Changes to an antibody Fv against acetolactate synthase small subunit

The target was acetolactate synthase small subunit, whose residues are written without a prefix: MQQQTHDNVILELTVRNHPGVMTHVCGLFARRAFNVEGILCLPIQDSDKSRIWLLVNDDQRLEQMISQIDKLEDVVKVARNQSDPSMFNKITVFFE

The starting Fv, numbered sequentially along its heavy (H:) and light (L:) chains, was: VH: QVQLQESGAGLVKPSETLSLTCGVAGGSISGYDWSWIRQPPGKGLEWIGEIRSLGTTNYNPSLKSRVTISVDTSKSQFSLKLSSVTAADTAVYYCARFPEHKSDESEGGYWGQGTLVTVSS VL: DIQMTQSPSILSASVGDRVTITCRASQSVLKYLAWYQQKPGKAPTLVIYDASKLASGVPSRFSGTESGTEFTLTISSLQPDDFATYYCQQYFSTPFTFGQGTKLEIK

Co-folded model of the target and the binder:
């Protein structure tokens, strides 16, 4: 019954497409010594917003990180586990 | 101000497909997530599903095999199809855009007026 | 799935009373919690979003607070227009879910 433990999860952010937003998000992880294993940022069509996917380890600190990301001014929404965890593997295959 | 309006047949026979359309006026349909919700008479609210700003869909697992939600940006509309209906699907159906965290332009929380769909045995 | 447990189911009160309605999430929803007011035959209307922010056009007698996974809607001085059914809703994680509702009735 119990699913196999995943080493990584995906955080999905919706952000205002402002200069410096990526720096603020990545800086938050860096200041906490929390590694980001993958990052994808795409604009949302016909919008002033972008979607960011962050591949990160399922670390005990993750819930606190989510709370901190949510406090960033340009972060409109943060969600956990809404995206397919294998999406980064699929992207890697595309470039191989 | 964003305005939502449901339309479609109010009477559907058992085993057929319920089909509704939501028109979006006073704002862009692109760039937002759009939901369908239903409320059986005298009962609570049940989220049916959403179509997201980048085109993916999420459906309530309780209905997943029967639900299709789509968008037509050229008509500023999004749609619900619910297949194989029974009397249990009789409800008022709403379309909505839920609230956004930290909205500067539009807070969300907009609902259509609702449309009753009766599944008559 | 995140379950939203709302209490009480029915609340009887008089004009002028201070009333509170509670909603508990089975898991963290951060601040992604809305309160809606619904009158018979009408669509729900937004009262509170982000747990504590007052929606546009809603009177200041309405307020929302949160502590962990417990959320409270307060009406500081009940008015005749406030008799309705109230729902909480989380919009953090799909499937999005609603509380079962609180019917606020005149005593």
């Amino acid at each position: 019954m119990q699913q196999q433990t995943h080493d990584n999860v995906i955080l999905e952010l919706t952000v205002r497409n402002h200069p410096g937003v990526m720096t603020h998000v990545c800086g938050l992880f860096a200041r906490r010594a929390f590694n980001v294993e993958g990052i994808l940022c795409l604009p949302i069509q016909d919008s002033d917003k972008s979607r960011i996917w962050l591949l990160v380890n399922d670390d005990q600190r993750l819930e606190q990180m989510i709370s901190q990301i949510d406090k960033l001014e340009d972060v409109v929404k943060v969600a956990r586990n809404q995206s397919d965890p294998s999406m980064f593997n699929k992207i890697t295959v595309f470039f191989e | 101000q964003v305005q939502l309006q449901e339309s479609g047949a109010g009477l559907v026979k058992p085993s057929e497909t319920l089909s509704l359309t939501c028109g979006v006026a006073g704002g862009s349909i692109s760039g937002y997530d759009w939901s369908w919700i239903r409320q059986p008479p005298g009962k609570g609210l049940e989220w049916i599903g959403e179509i997201r700003s980048l085109g993916t869909t999420n459906y309530n697992p309780s209905l997943k095999s029967r639900v299709t939600i789509s968008v037509d940006t050229s008509k500023s509309q999004f749609s619900l199809k619910l297949s194989s209906v029974t009397a249990a699907d009789t409800a008022v159906y709403y379309c909505a855009r839920f609230p956004e965290h930290k909205s500067d332009e539009s807070e969300g929380g907009y609902w259509g007026q609702g449309t009753l769909v009766t599944v008559s045995s | 799935d995140i379950q939203m447990t709302q209490s009480p189911s029915i609340l009887s009160a008089s004009v002028g009373d201070r009333v509170t309605i509670t909603c508990r999430a089975s898991q963290s929803v951060l601040k992604y919690l809305a309160w809606y007011q619904q009158k018979p035959g009408k669509a729900p209307t937004l009262v509170i979003y982000d747990a504590s922010k007052l929606a546009s056009g809603v009177p200041s007698r309405f307020s929302g607070t949160e502590s962990g996974t417990e959320f409270t809607l307060t009406i500081s001085s009940l008015q005749p227009d406030d008799f309705a059914t109230y729902y909480c809703q989380q919009y953090f994680s799909t499937p999005f879910t609603f509380g079962q509702g609180t019917k606020l009735e005149i005593k």

All structures and effects on binding were computed, and none was checked by experiment.

Design 1, H:S103N/H:E105R, was predicted to leave the complex about as stable as with the starting Fv. In CDR-H3, H:Ser103 had grazed target Arg16, and H:Glu105 had sat near the like charge of Asp48. Neither new residue held a steady contact, so the charge reversal removed a possible repulsion without creating a salt bridge. The starting Fv remained the template, the best design so far and the basis for the next.

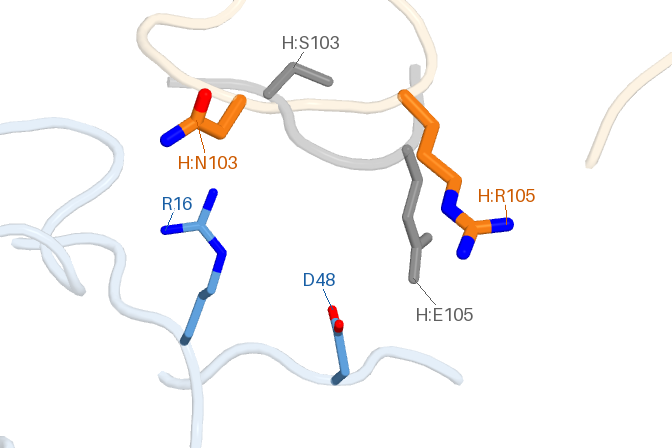
H:S103N/H:E105R is shown near target Arg16 and Asp48, with old side chains gray, new ones orange and target residues blue. Here and below, any dashes link polar atoms that lie close in one sampled model; the discussion ignores those that don't recur across predictions.

Design 2 carried L:F92P/L:T94S and was predicted to destabilize the complex. Both CDR-L3 positions made only glancing contacts before and after, around target Val78, Ala79 and Gln82. Elsewhere, H:Ser30 lost its hydrogen bond to Asp46, while H:Glu100 gained a salt bridge with Lys49 and the L:Tyr91 backbone bonded to Lys77. These contacts did not explain the setback, though proline may have constrained the loop.

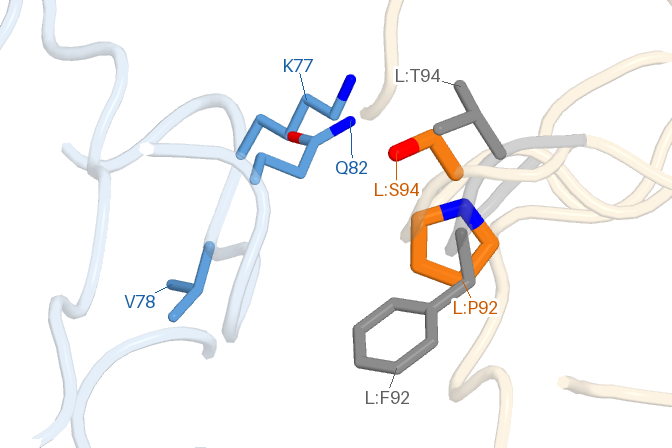
L:F92P/L:T94S is shown beside target Lys77, Val78 and Gln82.

For design 3, H:H101Y/L:F92H, the prediction was a less stable complex. H:His101 had hydrogen-bonded to target Asp70 and rested against Asp70 and Val76, whereas L:Phe92 had only skimmed the surface. The new Fv could not be placed reliably on the target, which left its contacts, and each change's share in the result, unknown.

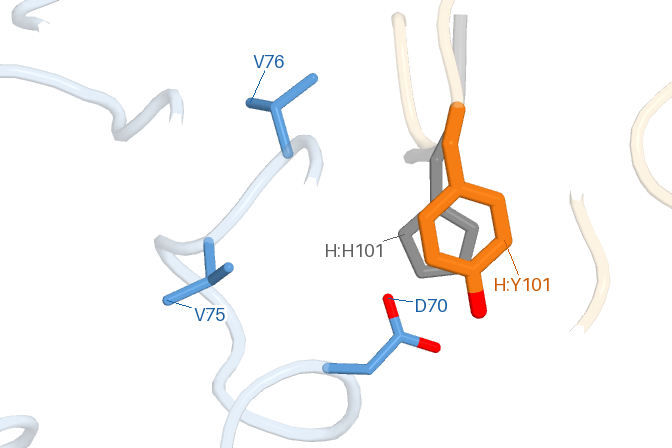
H:H101Y is shown with target Asp70, Val75 and Val76.

H:S53N/L:F92V, in design 4, was predicted to destabilize the complex. It replaced H:Ser53 in CDR-H2, a hydrogen-bond partner of target Arg51, and shortened the side chain near Val78. The modeled binding arrangement was too uncertain to show what asparagine or valine did instead.

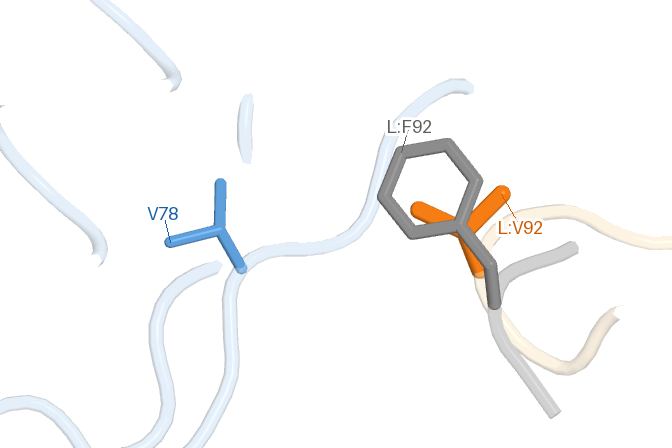
L:F92V is shown next to target Val78.

Design 5 introduced H:R52Y/H:D104K, with little effect on predicted stability. H:Arg52 had formed a salt bridge with target Glu12 while lying near the like charge of Arg51. Tyrosine packed against both and hydrogen-bonded to Glu12. H:Lys104 gave up the aspartate's salt bridge with Arg16 and found no steady partner. New salt bridges from H:Asp33 to Arg51 and Lys77, and from H:Glu100 to Lys49, may have offset this loss and others at H:Ser30, H:Ser53 and H:Leu54.

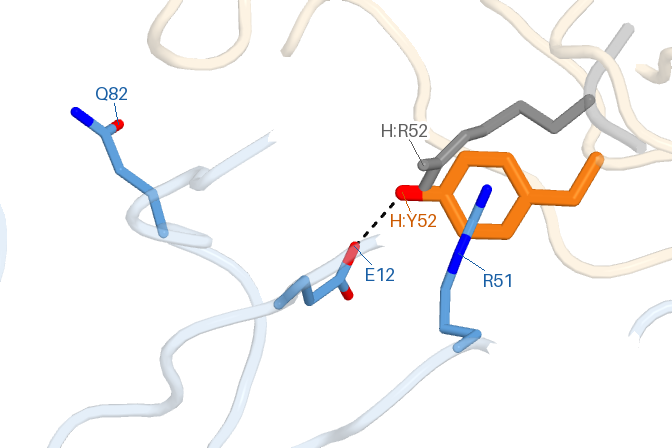
H:R52Y is shown among target Glu12, Arg51 and Gln82.

With H:H101P/L:Y32R, design 6 was predicted to destabilize the complex severely. Both original residues had hydrogen-bonded to Asp70 on the target helix, and L:Tyr32 had also lain against Lys77 and bonded to the Val78 backbone. No dependable pose emerged. Removing both hydrogen-bond partners of Asp70 was a plausible cause, even though arginine offered a complementary charge.

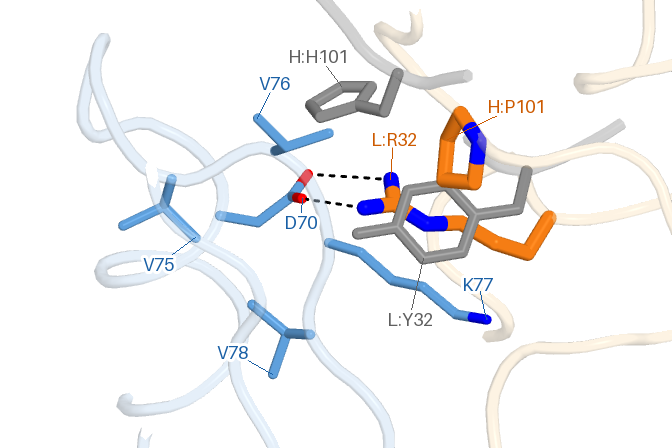
H:H101P/L:Y32R is shown with target Asp70 and Val75 through Val78.

Design 7, H:S103R/L:L30Y, brought a large predicted loss of stability. L:Leu30 in CDR-L1 had fitted against Ser67 and Asp70 of the target helix, while H:Ser103 had hardly reached Arg16. Both replacements were bulkier and might have crowded the interface, but the model gave no trustworthy placement in which to check this.

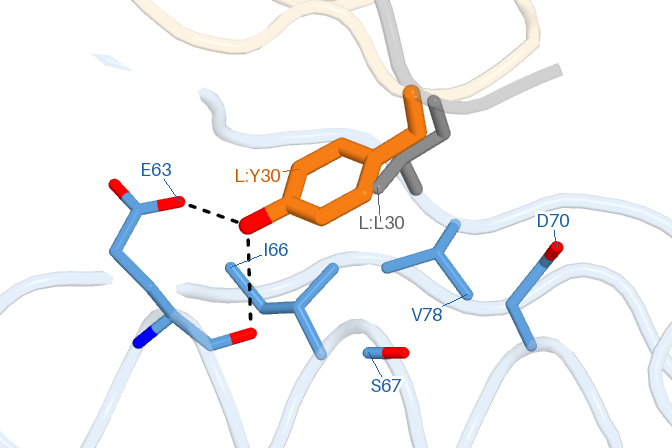
L:L30Y is shown against target Glu63, Ile66, Ser67 and Asp70.

In design 8, H:R52E/L:F92W left predicted stability essentially unchanged, and the starting Fv stayed the template. H:Glu52 reversed the arginine's relationships, pairing with target Arg51 but sitting near the like charge of Glu12. L:Trp92 turned a glancing contact into packing against Ile66, Val78, Ala79 and Arg80, with a backbone hydrogen bond to Arg80. H:Asp33 also gained salt bridges. Lost contacts from H:Ser30 to Asp46 and from L:Leu30 to Asp70 may have canceled these gains.

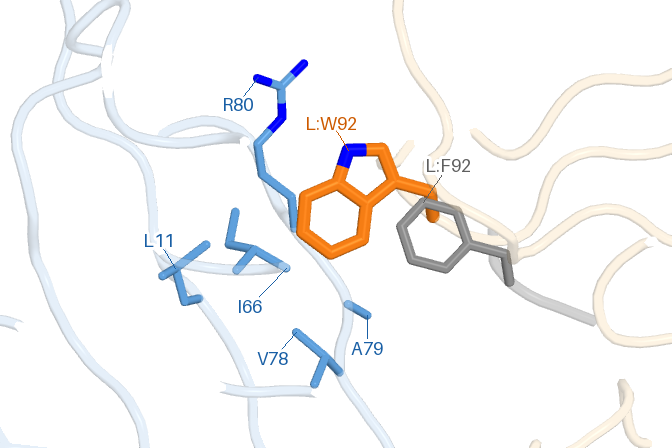
L:F92W is shown with target Ile66, Val78, Ala79 and Arg80.

Design 9, H:R52E/H:H101Y, was predicted to stabilize the complex and became the template. H:Glu52 again paired with target Arg51 in place of Glu12, and H:Tyr101 lay against Lys49 and Val76 without the histidine's bond to Asp70. The pose shifted, letting H:Asp33 pair with Arg51 and L:Phe92 settle onto Ile66 and Val78, while H:Ser53 lost its bond to Arg51 and H:Lys102 those to Arg16 and Leu72. Each change had appeared earlier, without benefit, alongside a replacement of L:Phe92. The gain may therefore have depended on their combination or on keeping that phenylalanine.

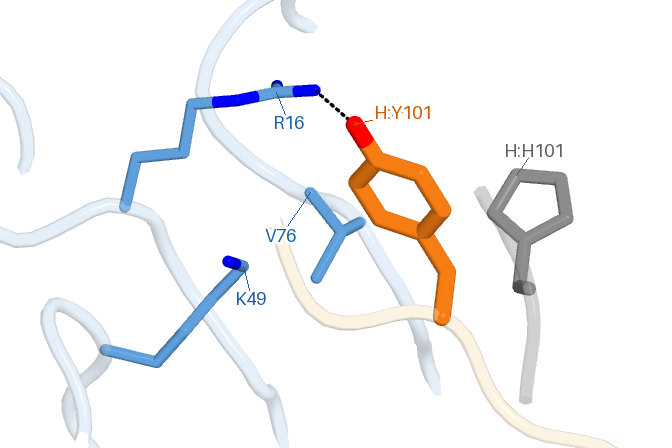
H:H101Y is shown near target Arg16, Lys49 and Val76, with the old binder laid onto the new pose.

Adding H:D104E/L:T94I in design 10 gave a complex predicted to be more stable, and both changes were carried forward. H:Asp104 had lacked a steady partner in the shifted pose, whereas the longer glutamate formed a salt bridge with target Lys49. L:Ile94 kept the backbone bond to Arg80 and exchanged threonine's hydrogen bonds to Asn81 and Gln82 for packing against Asn81. L:Gln27 and L:Ser93 also gained hydrogen bonds to Arg80. Either change could have supplied the benefit.

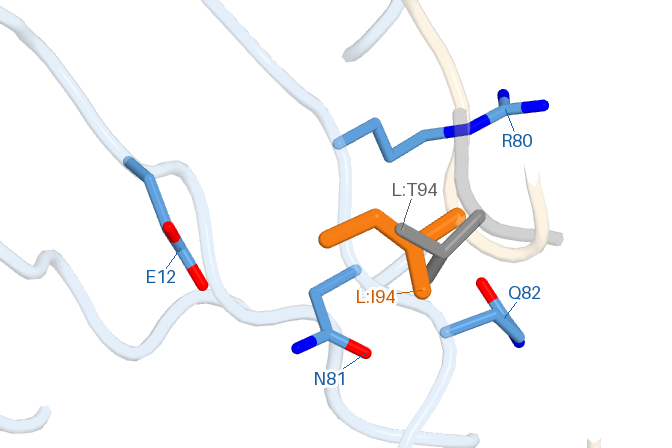
L:T94I is shown beside target Glu12, Arg80, Asn81 and Gln82.

Design 11 tested H:D33Q/L:I94W, which was predicted to destabilize the complex greatly. Neutral H:Gln33 hydrogen-bonded to target Glu12 and Lys77 in place of the aspartate's salt bridge with Arg51. L:Trp94 spread beyond Asn81 onto Glu12, Ala79 and Arg80, but H:Leu54 came away from Ile44, Arg51 and Trp53. The wider light-chain contact apparently could not repay what the heavy chain lost around Arg51.

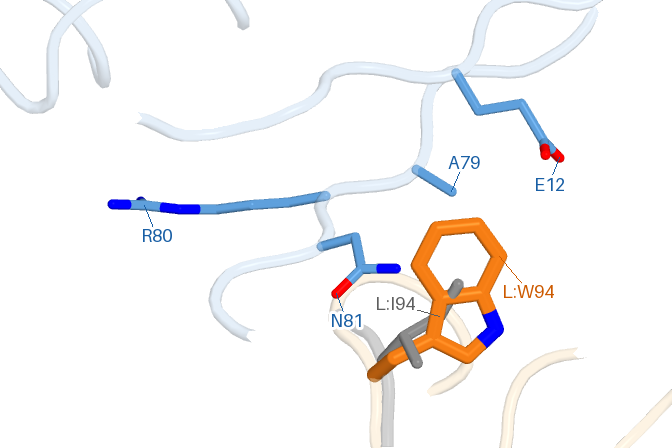
L:I94W is shown with target Glu12, Ala79, Arg80 and Asn81.

After H:L54D/L:I94T in design 12, predicted stability fell sharply. H:Leu54 had covered target Leu42, Ile44, Arg51 and Trp53, and aspartate retained only Trp53. L:Thr94 returned to hydrogen bonding with Asn81, while the bonds from H:Asn58 to Asn81 and L:Ser93 to Arg80 disappeared. Putting a short, charged side chain on a largely hydrophobic patch was probably costly, although the reversion could have contributed.

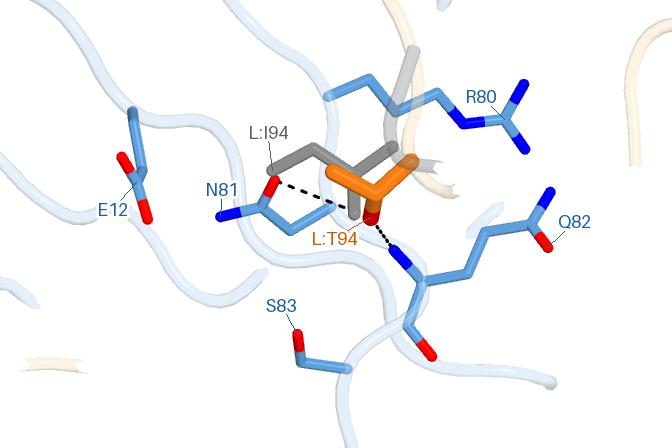
L:I94T is shown near target Glu12 and Arg80 through Ser83.

Design 13, H:Y101D/L:S28N, was predicted neither to stabilize nor to destabilize the complex appreciably, and was not kept. H:Asp101 lost the tyrosine's packing against target Val76, which H:Glu100 took up. L:Asn28 hydrogen-bonded to and packed against Glu63, which serine had only brushed, while H:Leu54 slipped off Leu42. The gains and losses seemed to balance.

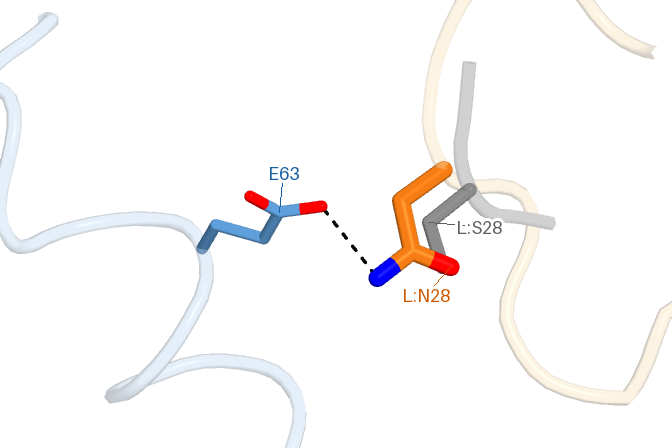
L:S28N is shown next to target Glu63.

The changes in design 14, H:G31S/H:S53A, were predicted to stabilize the complex and entered the template. H:Gly31 in CDR-H1 had scarcely met target Ile44 and Gln45, but serine hydrogen-bonded to the loop backbone at Gln45 and Asp46. H:Ser53 had already lost its bond to Arg51, so alanine, which grazed Ile44, sacrificed little. The new hydrogen bonds were the likelier explanation, though neither change was tested alone.

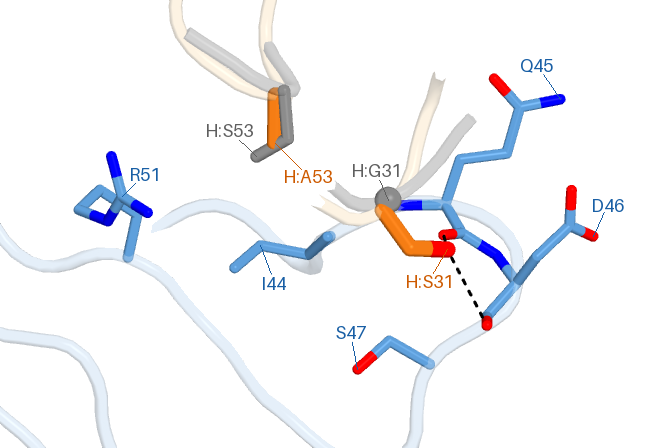
H:G31S/H:S53A is shown with target Ile44 through Ser47 and Arg51.

Design 15 made the changes H:Y59T/L:L30W and was predicted to destabilize the complex. H:Thr59 lost only a faint contact with target Ser83. L:Trp30 lay on Glu63, Ile66 and Ser67, whereas leucine had lain on Ser67 and Asp70. Asp70 also lost its backbone bond from H:Lys102 and its packing with L:Tyr32, suggesting that the large ring disturbed the fit along the helix.

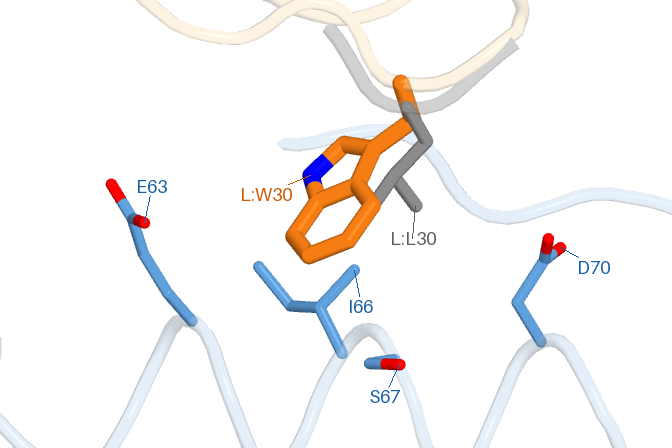
L:L30W is shown against target Glu63, Ile66, Ser67 and Asp70.

For H:E52W/L:S93Y, design 16, the model predicted a far less stable complex. Large aromatics replaced both the glutamate that paired with target Arg51 and the serine that bonded to and packed against Arg80. Lost polar contacts or crowding could have been responsible, but the pose was too uncertain to tell.

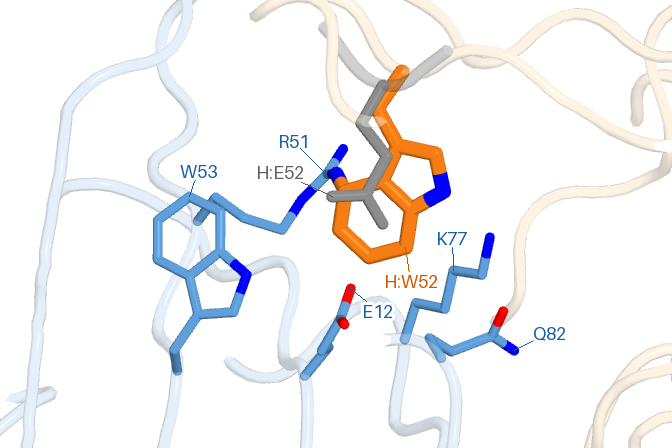
H:E52W is shown among target Glu12, Arg51, Trp53, Lys77 and Gln82.

Design 17, H:Y101N/L:F92Y, roughly matched the template in predicted stability and was not adopted. H:Tyr101 had by then only skimmed target Val76 and Lys77, and asparagine made no lasting contact. L:Tyr92 preserved the phenylalanine's packing against Ile66, Val78 and Arg80 and its backbone bond, and added a hydrogen bond to Glu63. That gain may have been offset as L:Gln27 and L:Ser93 lost their bonds to Arg80 and H:Glu105 approached Asp48.

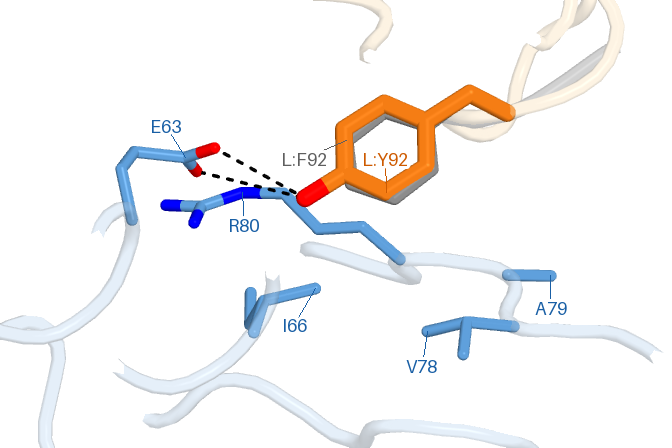
L:F92Y is shown with target Glu63, Ile66 and Val78 through Arg80.

Design 14 was the best overall, with a confidently modeled interface and a complex predicted to be far more stable than the starting one. It carried H:G31S/H:R52E/H:S53A/H:H101Y/H:D104E/L:T94I: VH: QVQLQESGAGLVKPSETLSLTCGVAGGSISSYDWSWIRQPPGKGLEWIGEIEALGTTNYNPSLKSRVTISVDTSKSQFSLKLSSVTAADTAVYYCARFPEYKSEESEGGYWGQGTLVTVSS VL: DIQMTQSPSILSASVGDRVTITCRASQSVLKYLAWYQQKPGKAPTLVIYDASKLASGVPSRFSGTESGTEFTLTISSLQPDDFATYYCQQYFSIPFTFGQGTKLEIK

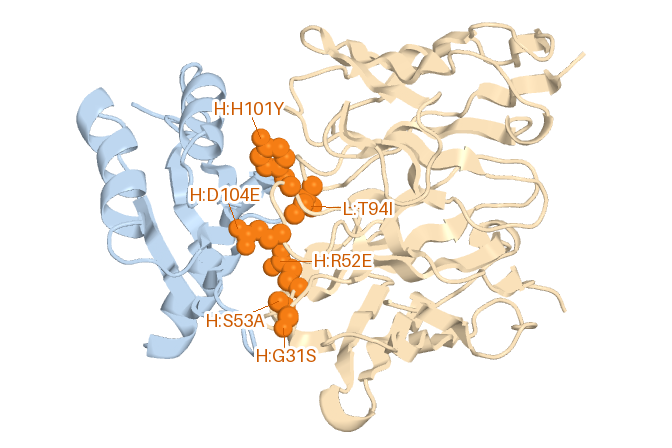
The final complex is shown with the target pale blue, the binder pale orange and the side chains that differ from the start as orange spheres.

Because changes came in pairs, the preferences at single positions were inferences. On the heavy chain, the predictions favored hydrophobic H:Leu54 over target Leu42, Ile44, Arg51 and Trp53, with acidic H:Asp33 and H:Glu52 around Arg51 despite nearby Glu12. Small, polar H:Ser31 and long, basic H:Lys102 supplied hydrogen bonds to the target backbone. H:Tyr101 appeared replaceable after the pose shifted, and the H:Glu104 salt bridge was not among the final contacts.

On the light chain, the predictions favored L:Leu30 and L:Tyr32 at target Asp70, an aromatic ring at L:92 over Ile66 and Val78, small, polar L:Ser93 at Arg80, and medium-sized, hydrophobic L:Ile94 against Asn81. They disfavored designs that put a charge at H:54, neutralized H:Asp33, removed both hydrogen-bond partners of the Asp70 side chain, or placed proline, valine or histidine at L:92. They also disfavored designs with large aromatics at L:30, L:93 or L:94, even where the ring itself touched more of the target.